Engineer: This site on Protein RnfH mixes exposed hydrophobic side chains with backbone polar groups and many arginines, so a binder has to cover greasy surface while accommodating charge. Ours is an 88-residue helical minibinder.

The target sequence is: MSSEGELGIEVVYALPGQQTVLRVELPAGSTAGDALNASGVLERHPEIDLTRQSVGVFGQIVGLDTPLHNGDRVEVYRPLQVDPKEARKRRAARKAS

The starting binder is: SEEEEERAELEFQILLQRMEIQMIGVLSEEQQRRMAEKIREAFDRGELSEEALERELREVGGGISEAAFRRLLDRFIAILRDQRRRNQ

Backbone model:
């Protein structure tokens, strides 16, 4: 009963040069939000703001109420901090070379 | 236009982050950096496609099983398709 009703979930938050990968076991029916809370990632990275940062499962953006399956990896995407104008200049320079 | 190029760069950086995370635990850190570079190069040349992703991953991803390769590639393709839908 308990082993069949338990999900093995990974939670990932990657910053430049720092990858956090946490594992948590959750009851069947648990959601992406449940995984984030249970893993401790929000406490380890208090700068995470789920109202501003997307969450995904295997690259697909999902809502916090999305149910999980055994083996899912829940991903928190870091805020974008690259100046789009500067990045555009770098791309243009690469095309020219 | 300038605004279109800046938006495209922002959307690309989002796409790249989503793809980079899929490589964690599958590719070595060096392979991850090389793959990210190849994805950026393809984007800059206007040639980022499902075929380009498969080609570059096959070149970079030596040493992983065919099952791991196929799973990772499928995730990249799904991310690329989802990004294109969001841009419509």
């Amino acid at each position: 009963m308990s082993s069949e009703g338990e999900l093995g979930i990974e939670v990932v938050y990657a910053l430049p040069g720092q990858q956090t990968v946490l594992r948590v076991e959750l009851p069947a029916g648990s959601t992406a939000g449940d995984a984030l809370n249970a893993s401790g990632v929000l406490e380890r990275h208090p700068e995470i703001d789920l109202t501003r940062q997307s969450v995904g499962v295997f690259g697909q953006i999902v809502g916090l109420d999305t149910p999980l399956h055994n083996g899912d990896r829940v991903e928190v995407y870091r805020p974008l901090q690259v100046d789009p104008k500067e990045a555009r200049k770098r791309r243009a320079a690469r095309k020219a070379s | 236009s300038e605004e279109e190029e800046e938006r495209a760069e922002l959307e690309f950086q989002i796409l790249l982050q989503r793809m980079e995370i899929q490589m964690i635990g599958v590719l070595s850190e060096e392979q991850q950096r090389r793959m990210a570079e190849k994805i950026r190069e393809a984007f800059d040349r206007g040639e980022l496609s499902e075929e380009a992703l498969e080609r570059e991953l096959r070149e970079v991803g030596g040493g992983i099983s065919e099952a791991a390769f196929r799973r990772l590639l499928d995730r990249f393709i799904a991310i690329l398709r989802d990004q294109r839908r969001r841009n419509q």

How are its mutants judged?

Analyst: Each is compared with the best design so far. A structure prediction model supplies the complexes and rates their interfaces, so structures and outcomes alike are computed, not measured.

Engineer: What does E9Y+I24Q do to the binder?

Analyst: It gives a predicted loss. In helix 1, position 9 moves from target A87 to E86. In the following loop, Q24 hydrogen-bonds to target Q19 but lacks the backbone hydrogen bond that I24 makes with target R73. Binder E2 and E5 also leave target R88. Either mutation could be responsible, and neither is kept.

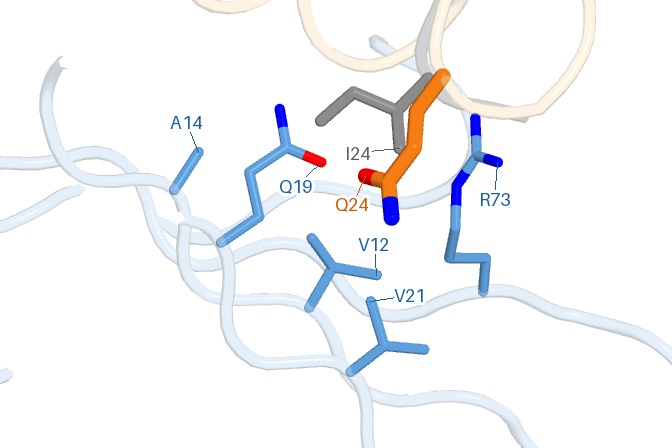
I24Q near target Q19 and R73, with the old side chain gray, the new one orange and target residues blue. In every panel, a dashed line is a polar contact in that particular model; the text counts only contacts that most of the models share.

Engineer: And L10H+M19L?

Analyst: Predicted affinity rises, and both helix 1 mutations carry forward. Histidine rests against target L80 just as leucine does, while position 19 has no stable contact with the target either way. The contacts neither explain the gain nor show which mutation supplies it.

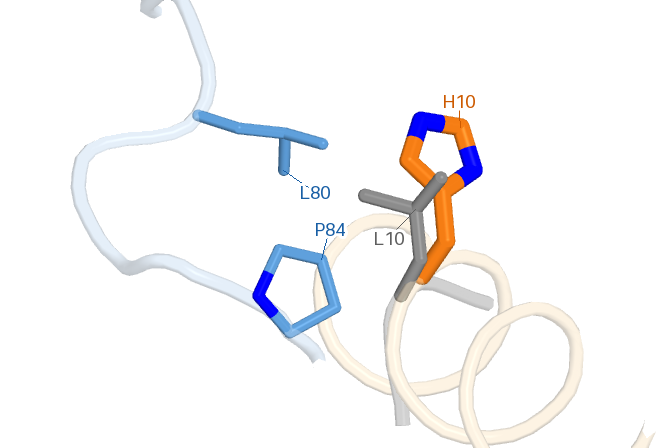
L10H beside target L80 and P84.

Engineer: What about reversing a charge with E6K?

Analyst: Predicted affinity is about level, so E6 stays. In the best design so far, this glutamate only grazes target P84, and lysine only grazes target V82. So marginal a contact probably makes little demand on charge.

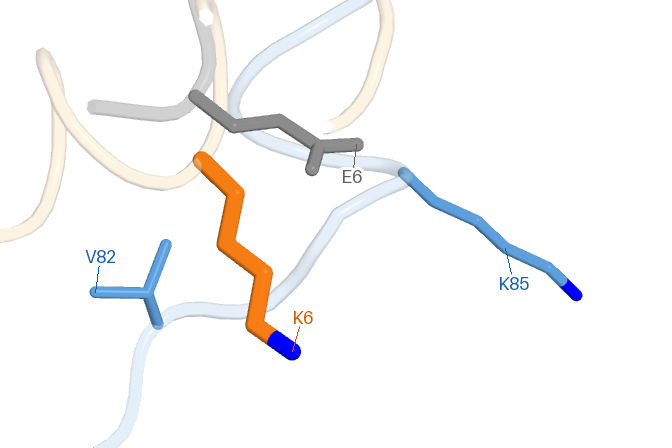
E6K with target V82 and K85.

Engineer: How does I14L fare?

Analyst: This mutant is superior by the score and becomes the best design so far. Isoleucine in helix 1 contacts target L80, whereas leucine reaches both L80 and Y77. Moving the branch one carbon farther from the backbone plausibly fits this hydrophobic patch better, and leucine also generally suits helices.

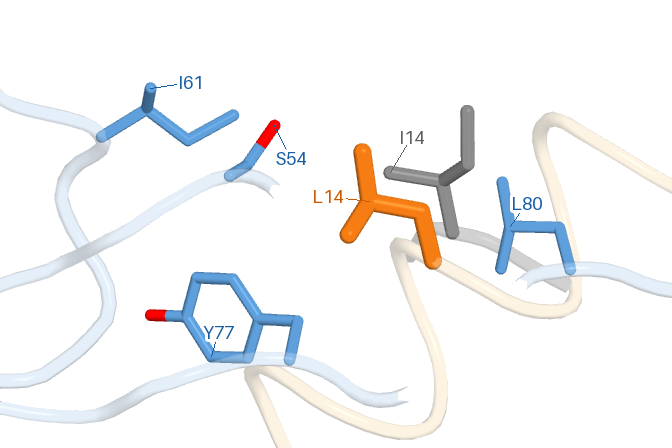
I14L among target I61, Y77 and L80.

Engineer: What happens with I21A?

Analyst: The predicted effect is positive, and A21 is kept. Near the end of helix 1, isoleucine lies against target V12, E75 and Y77. Alanine retains only the E75 contact and the backbone hydrogen bond to target R73. Farther away, binder E2 and E9 gain salt bridges to target R88 and R90, and binder E6 meets target V82. The smaller side chain may let the whole helix settle differently.

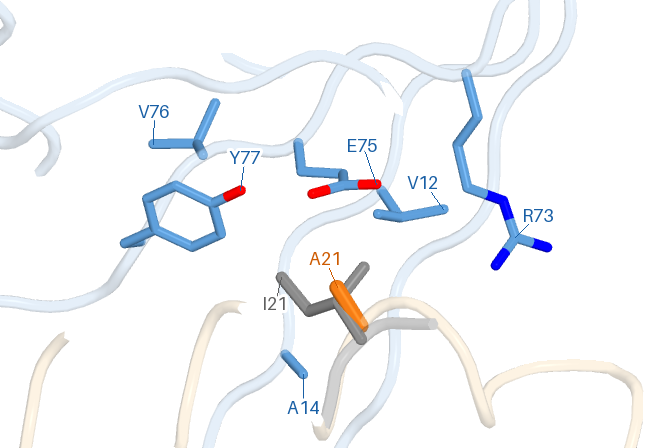
I21A facing target V12, R73, E75 and Y77.

Engineer: And R40V+D82L?

Analyst: There is no clear predicted change, and the pair is dropped. In helix 2, valine removes a positive charge near target R90 but nearly loses touch with it. In helix 4, leucine makes fuller contact with target Q60 than aspartate does. Relieving repulsion and adding contact sound useful, yet together they bring no evident benefit.

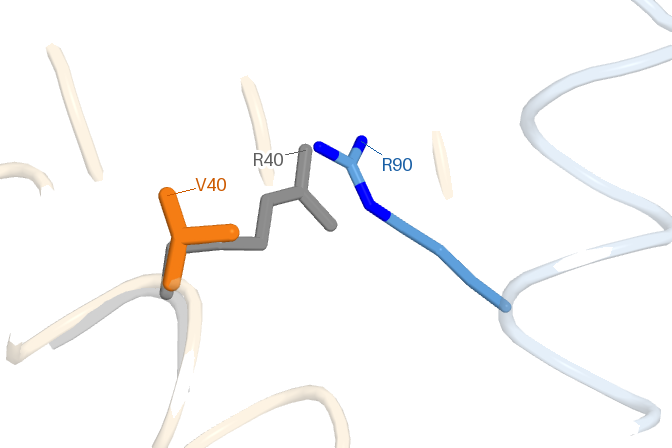
R40V next to target R90.

Engineer: What does H10L+E11M do?

Analyst: It ties by the score, so neither is adopted. Leucine at position 10 keeps target L80 and adds V82, while position 11 stays off the interface. Restoring leucine at no apparent cost cautions against crediting histidine for the earlier gain, though E11M complicates the comparison.

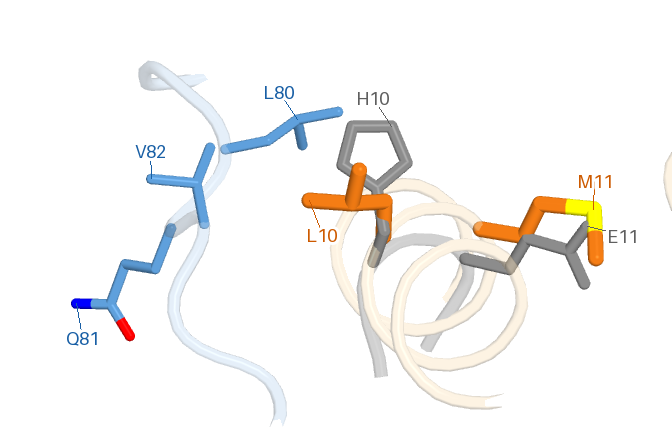
H10L+E11M with target L80, Q81 and V82.

Engineer: And H10E alone?

Analyst: Predicted affinity holds steady, and H10 remains. Glutamate only brushes target L80, which also loses contact with binder L14, while binder E5 picks up target R88. Position 10 appears to tolerate quite different chemistries.

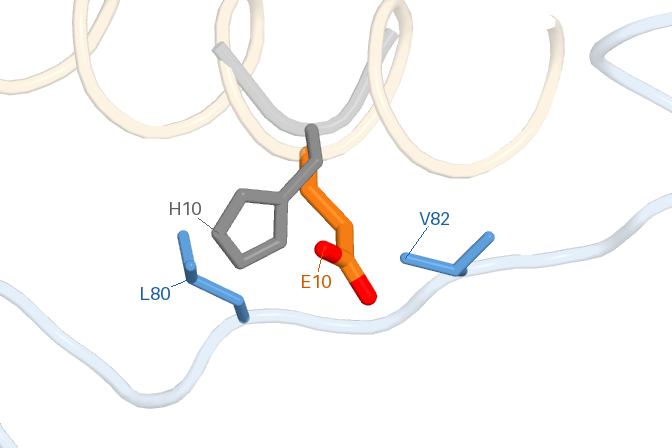
H10E near target L80 and V82.

Engineer: What about an aromatic ring, with E6W?

Analyst: The predicted effect is neutral, so it is set aside. Tryptophan leans on target P84 instead of V82, and binder E9 switches its salt bridge from target R90 to R91. As with lysine here, contacts shift without any apparent advantage.

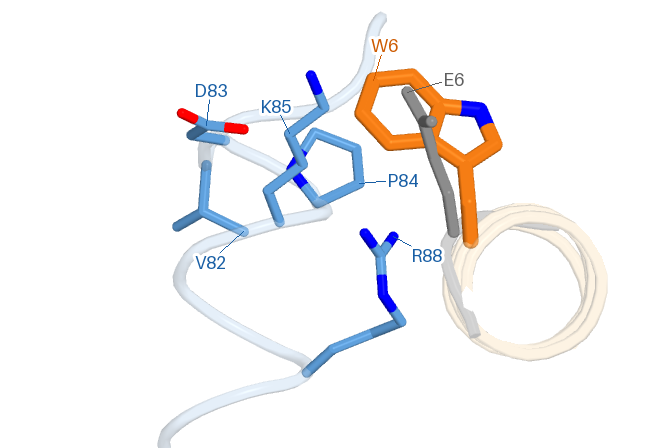
E6W alongside target V82, P84 and R88.

Engineer: How does I79L compare?

Analyst: Predicted affinity falls, so I79 stays. Both side chains sit against target G59 from helix 4, leaving the loss unexplained by contacts. Glycine exposes its backbone to close approach, and isoleucine's shape may fit there better.

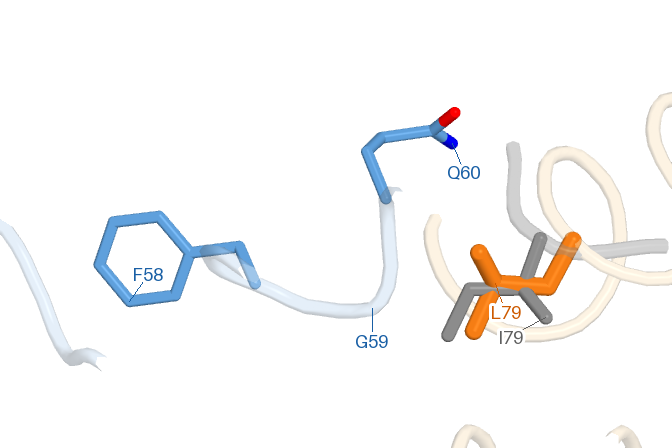
I79L opposite target F58, G59 and Q60.

Engineer: What comes of E5R+F43Y?

Analyst: Neither a predicted gain nor a loss, and neither is retained. Arginine gives up the salt bridge between binder E5 and target R91, and tyrosine in helix 2 loses phenylalanine's faint contact with target R94. Binder E2's bridge to target R88 goes too, suggesting that these charge pairs contribute little.

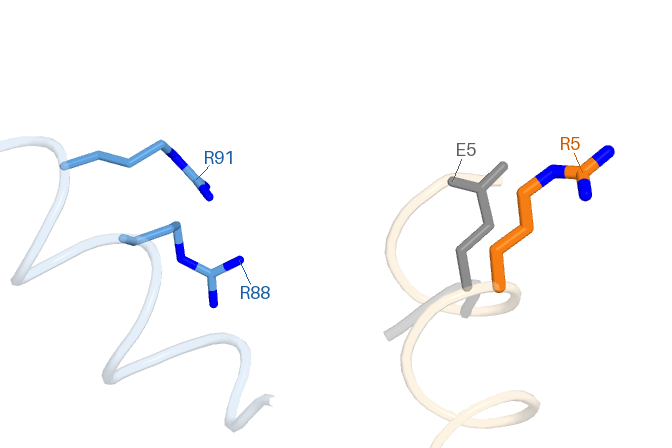
E5R with target R88 and R91.

Engineer: And Q13S+Q22K?

Analyst: Predicted affinity is far lower, and the mutant is rejected. In helix 1, Q13 hydrogen-bonds to the backbone of target Q81, whereas the shorter serine merely skims target L80. Lysine at position 22 keeps glutamine's contact with target F58 and replaces its hydrogen bond to target E75 with a salt bridge. Binder E2, E5 and E6 lose contacts as well. The missing backbone bond could be costly, as could stripping water from lysine's charge, but the two mutations cannot be separated here.

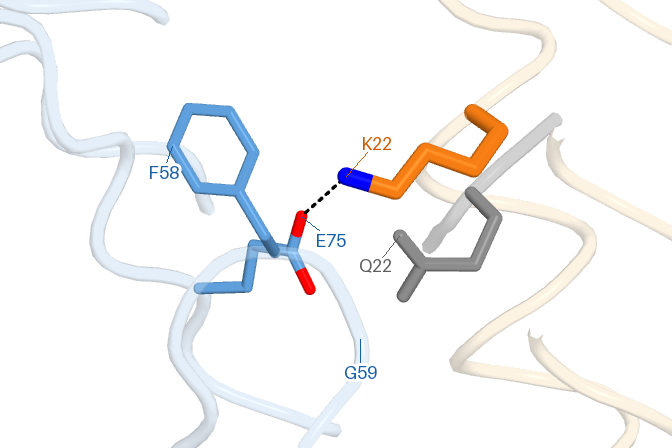
Q22K beside target F58, G59 and E75.

Engineer: What does D44N do?

Analyst: Predicted affinity hardly moves, so D44 stays. This helix 2 aspartate forms a salt bridge with target R94, while neutral asparagine lies against target R90. Binder E5 also replaces E9 as that arginine's salt-bridge partner, so rearrangement might compensate.

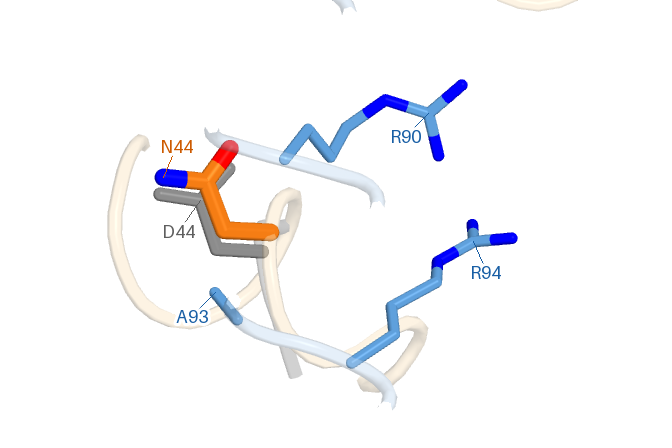
D44N near target R90, A93 and R94.

Engineer: And D44S?

Analyst: It is also level by the score and is not kept. Serine makes no lasting target contact, so the bridge to target R94 seems dispensable even without a substitute.

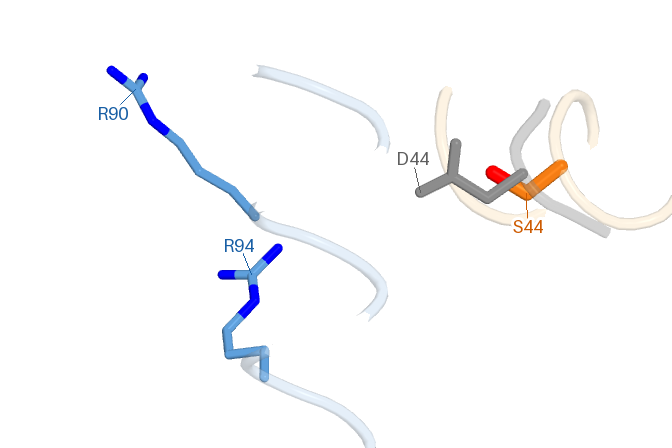
D44S with target R90 and R94.

Engineer: How about E9V?

Analyst: The predicted effect is negligible, and E9 remains. Valine loses glutamate's contact with target V82 and its salt bridge to target R90. Binder L14 also parts from target L80, and binder Q17 loses a hydrogen bond to target R78. Again, a bridge to the target's arginine-rich helix looks optional.

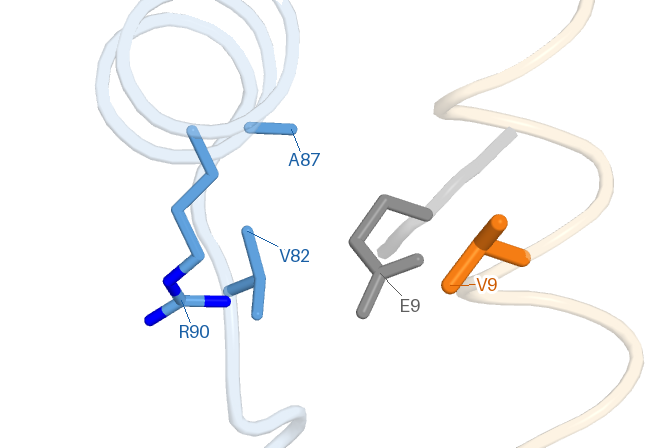
E9V among target V82, A87 and R90.

Engineer: And R45Q?

Analyst: Predicted affinity is essentially unchanged, so R45 stays. Neither side chain engages the target consistently from helix 2, which probably explains why removing the charge matters so little.

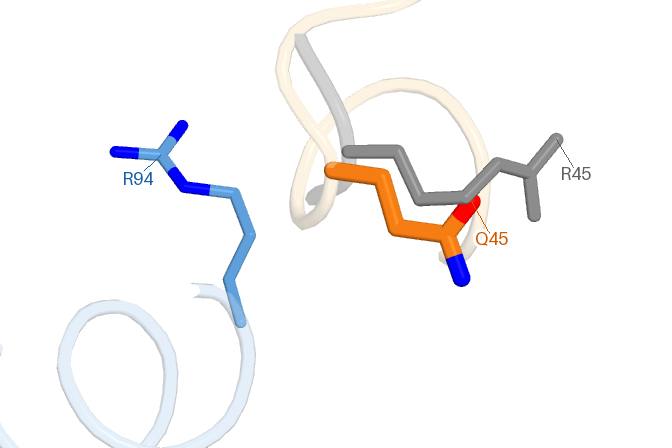
R45Q with target R94.

Engineer: Which design is best overall?

Analyst: The one carrying L10H+I14L+M19L+I21A. Its predicted affinity is far higher than the starting binder's, and its interface is modelled with confidence.

Its sequence is: SEEEEERAEHEFQLLLQRLEAQMIGVLSEEQQRRMAEKIREAFDRGELSEEALERELREVGGGISEAAFRRLLDRFIAILRDQRRRNQ

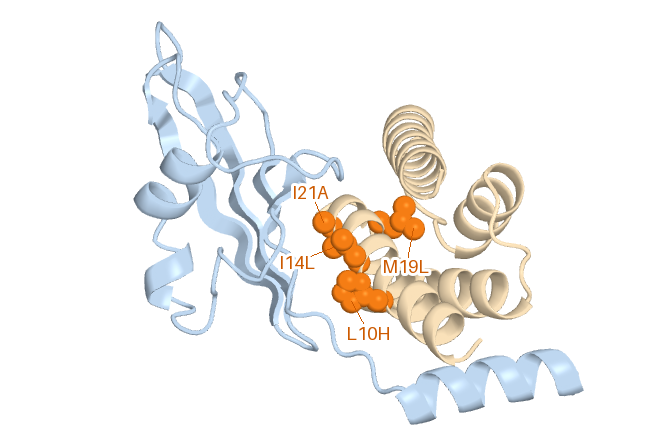
The whole final complex, with the target pale blue, the binder pale orange and side chains that differ from the start as orange spheres.

Engineer: So what does this target want from a binder?

Analyst: The predictions favor a closely fitted helix 1. The clearest preferences are leucine at binder position 14, which ends up against target I61, Y77 and L80, and a small alanine at 21, beside target E75. In helix 4, they favor isoleucine over leucine at 79, against target G59. Binder H10 and L19 are supported only as a pair.

Long polar side chains surround that core. Binder Q13 reaches the backbone of target Q81 and binder Q22 bonds to target E75, and replacing them together with serine and lysine brings the largest predicted loss. Binder Q17 and E20 engage target R78, and binder R18 bonds to the backbone of target G59, though no mutant tests these. Keeping I24, with its backbone bond to target R73, is prudent, since E9Y+I24Q is disfavored.

Binder positions 5, 6, 40 and 44 look permissive, and 9 accepts valine. The predictions give little reason to chase salt bridges to the target's arginine-rich helix. They favor refining side-chain shape around target Y77 while preserving the nearby hydrogen bonds.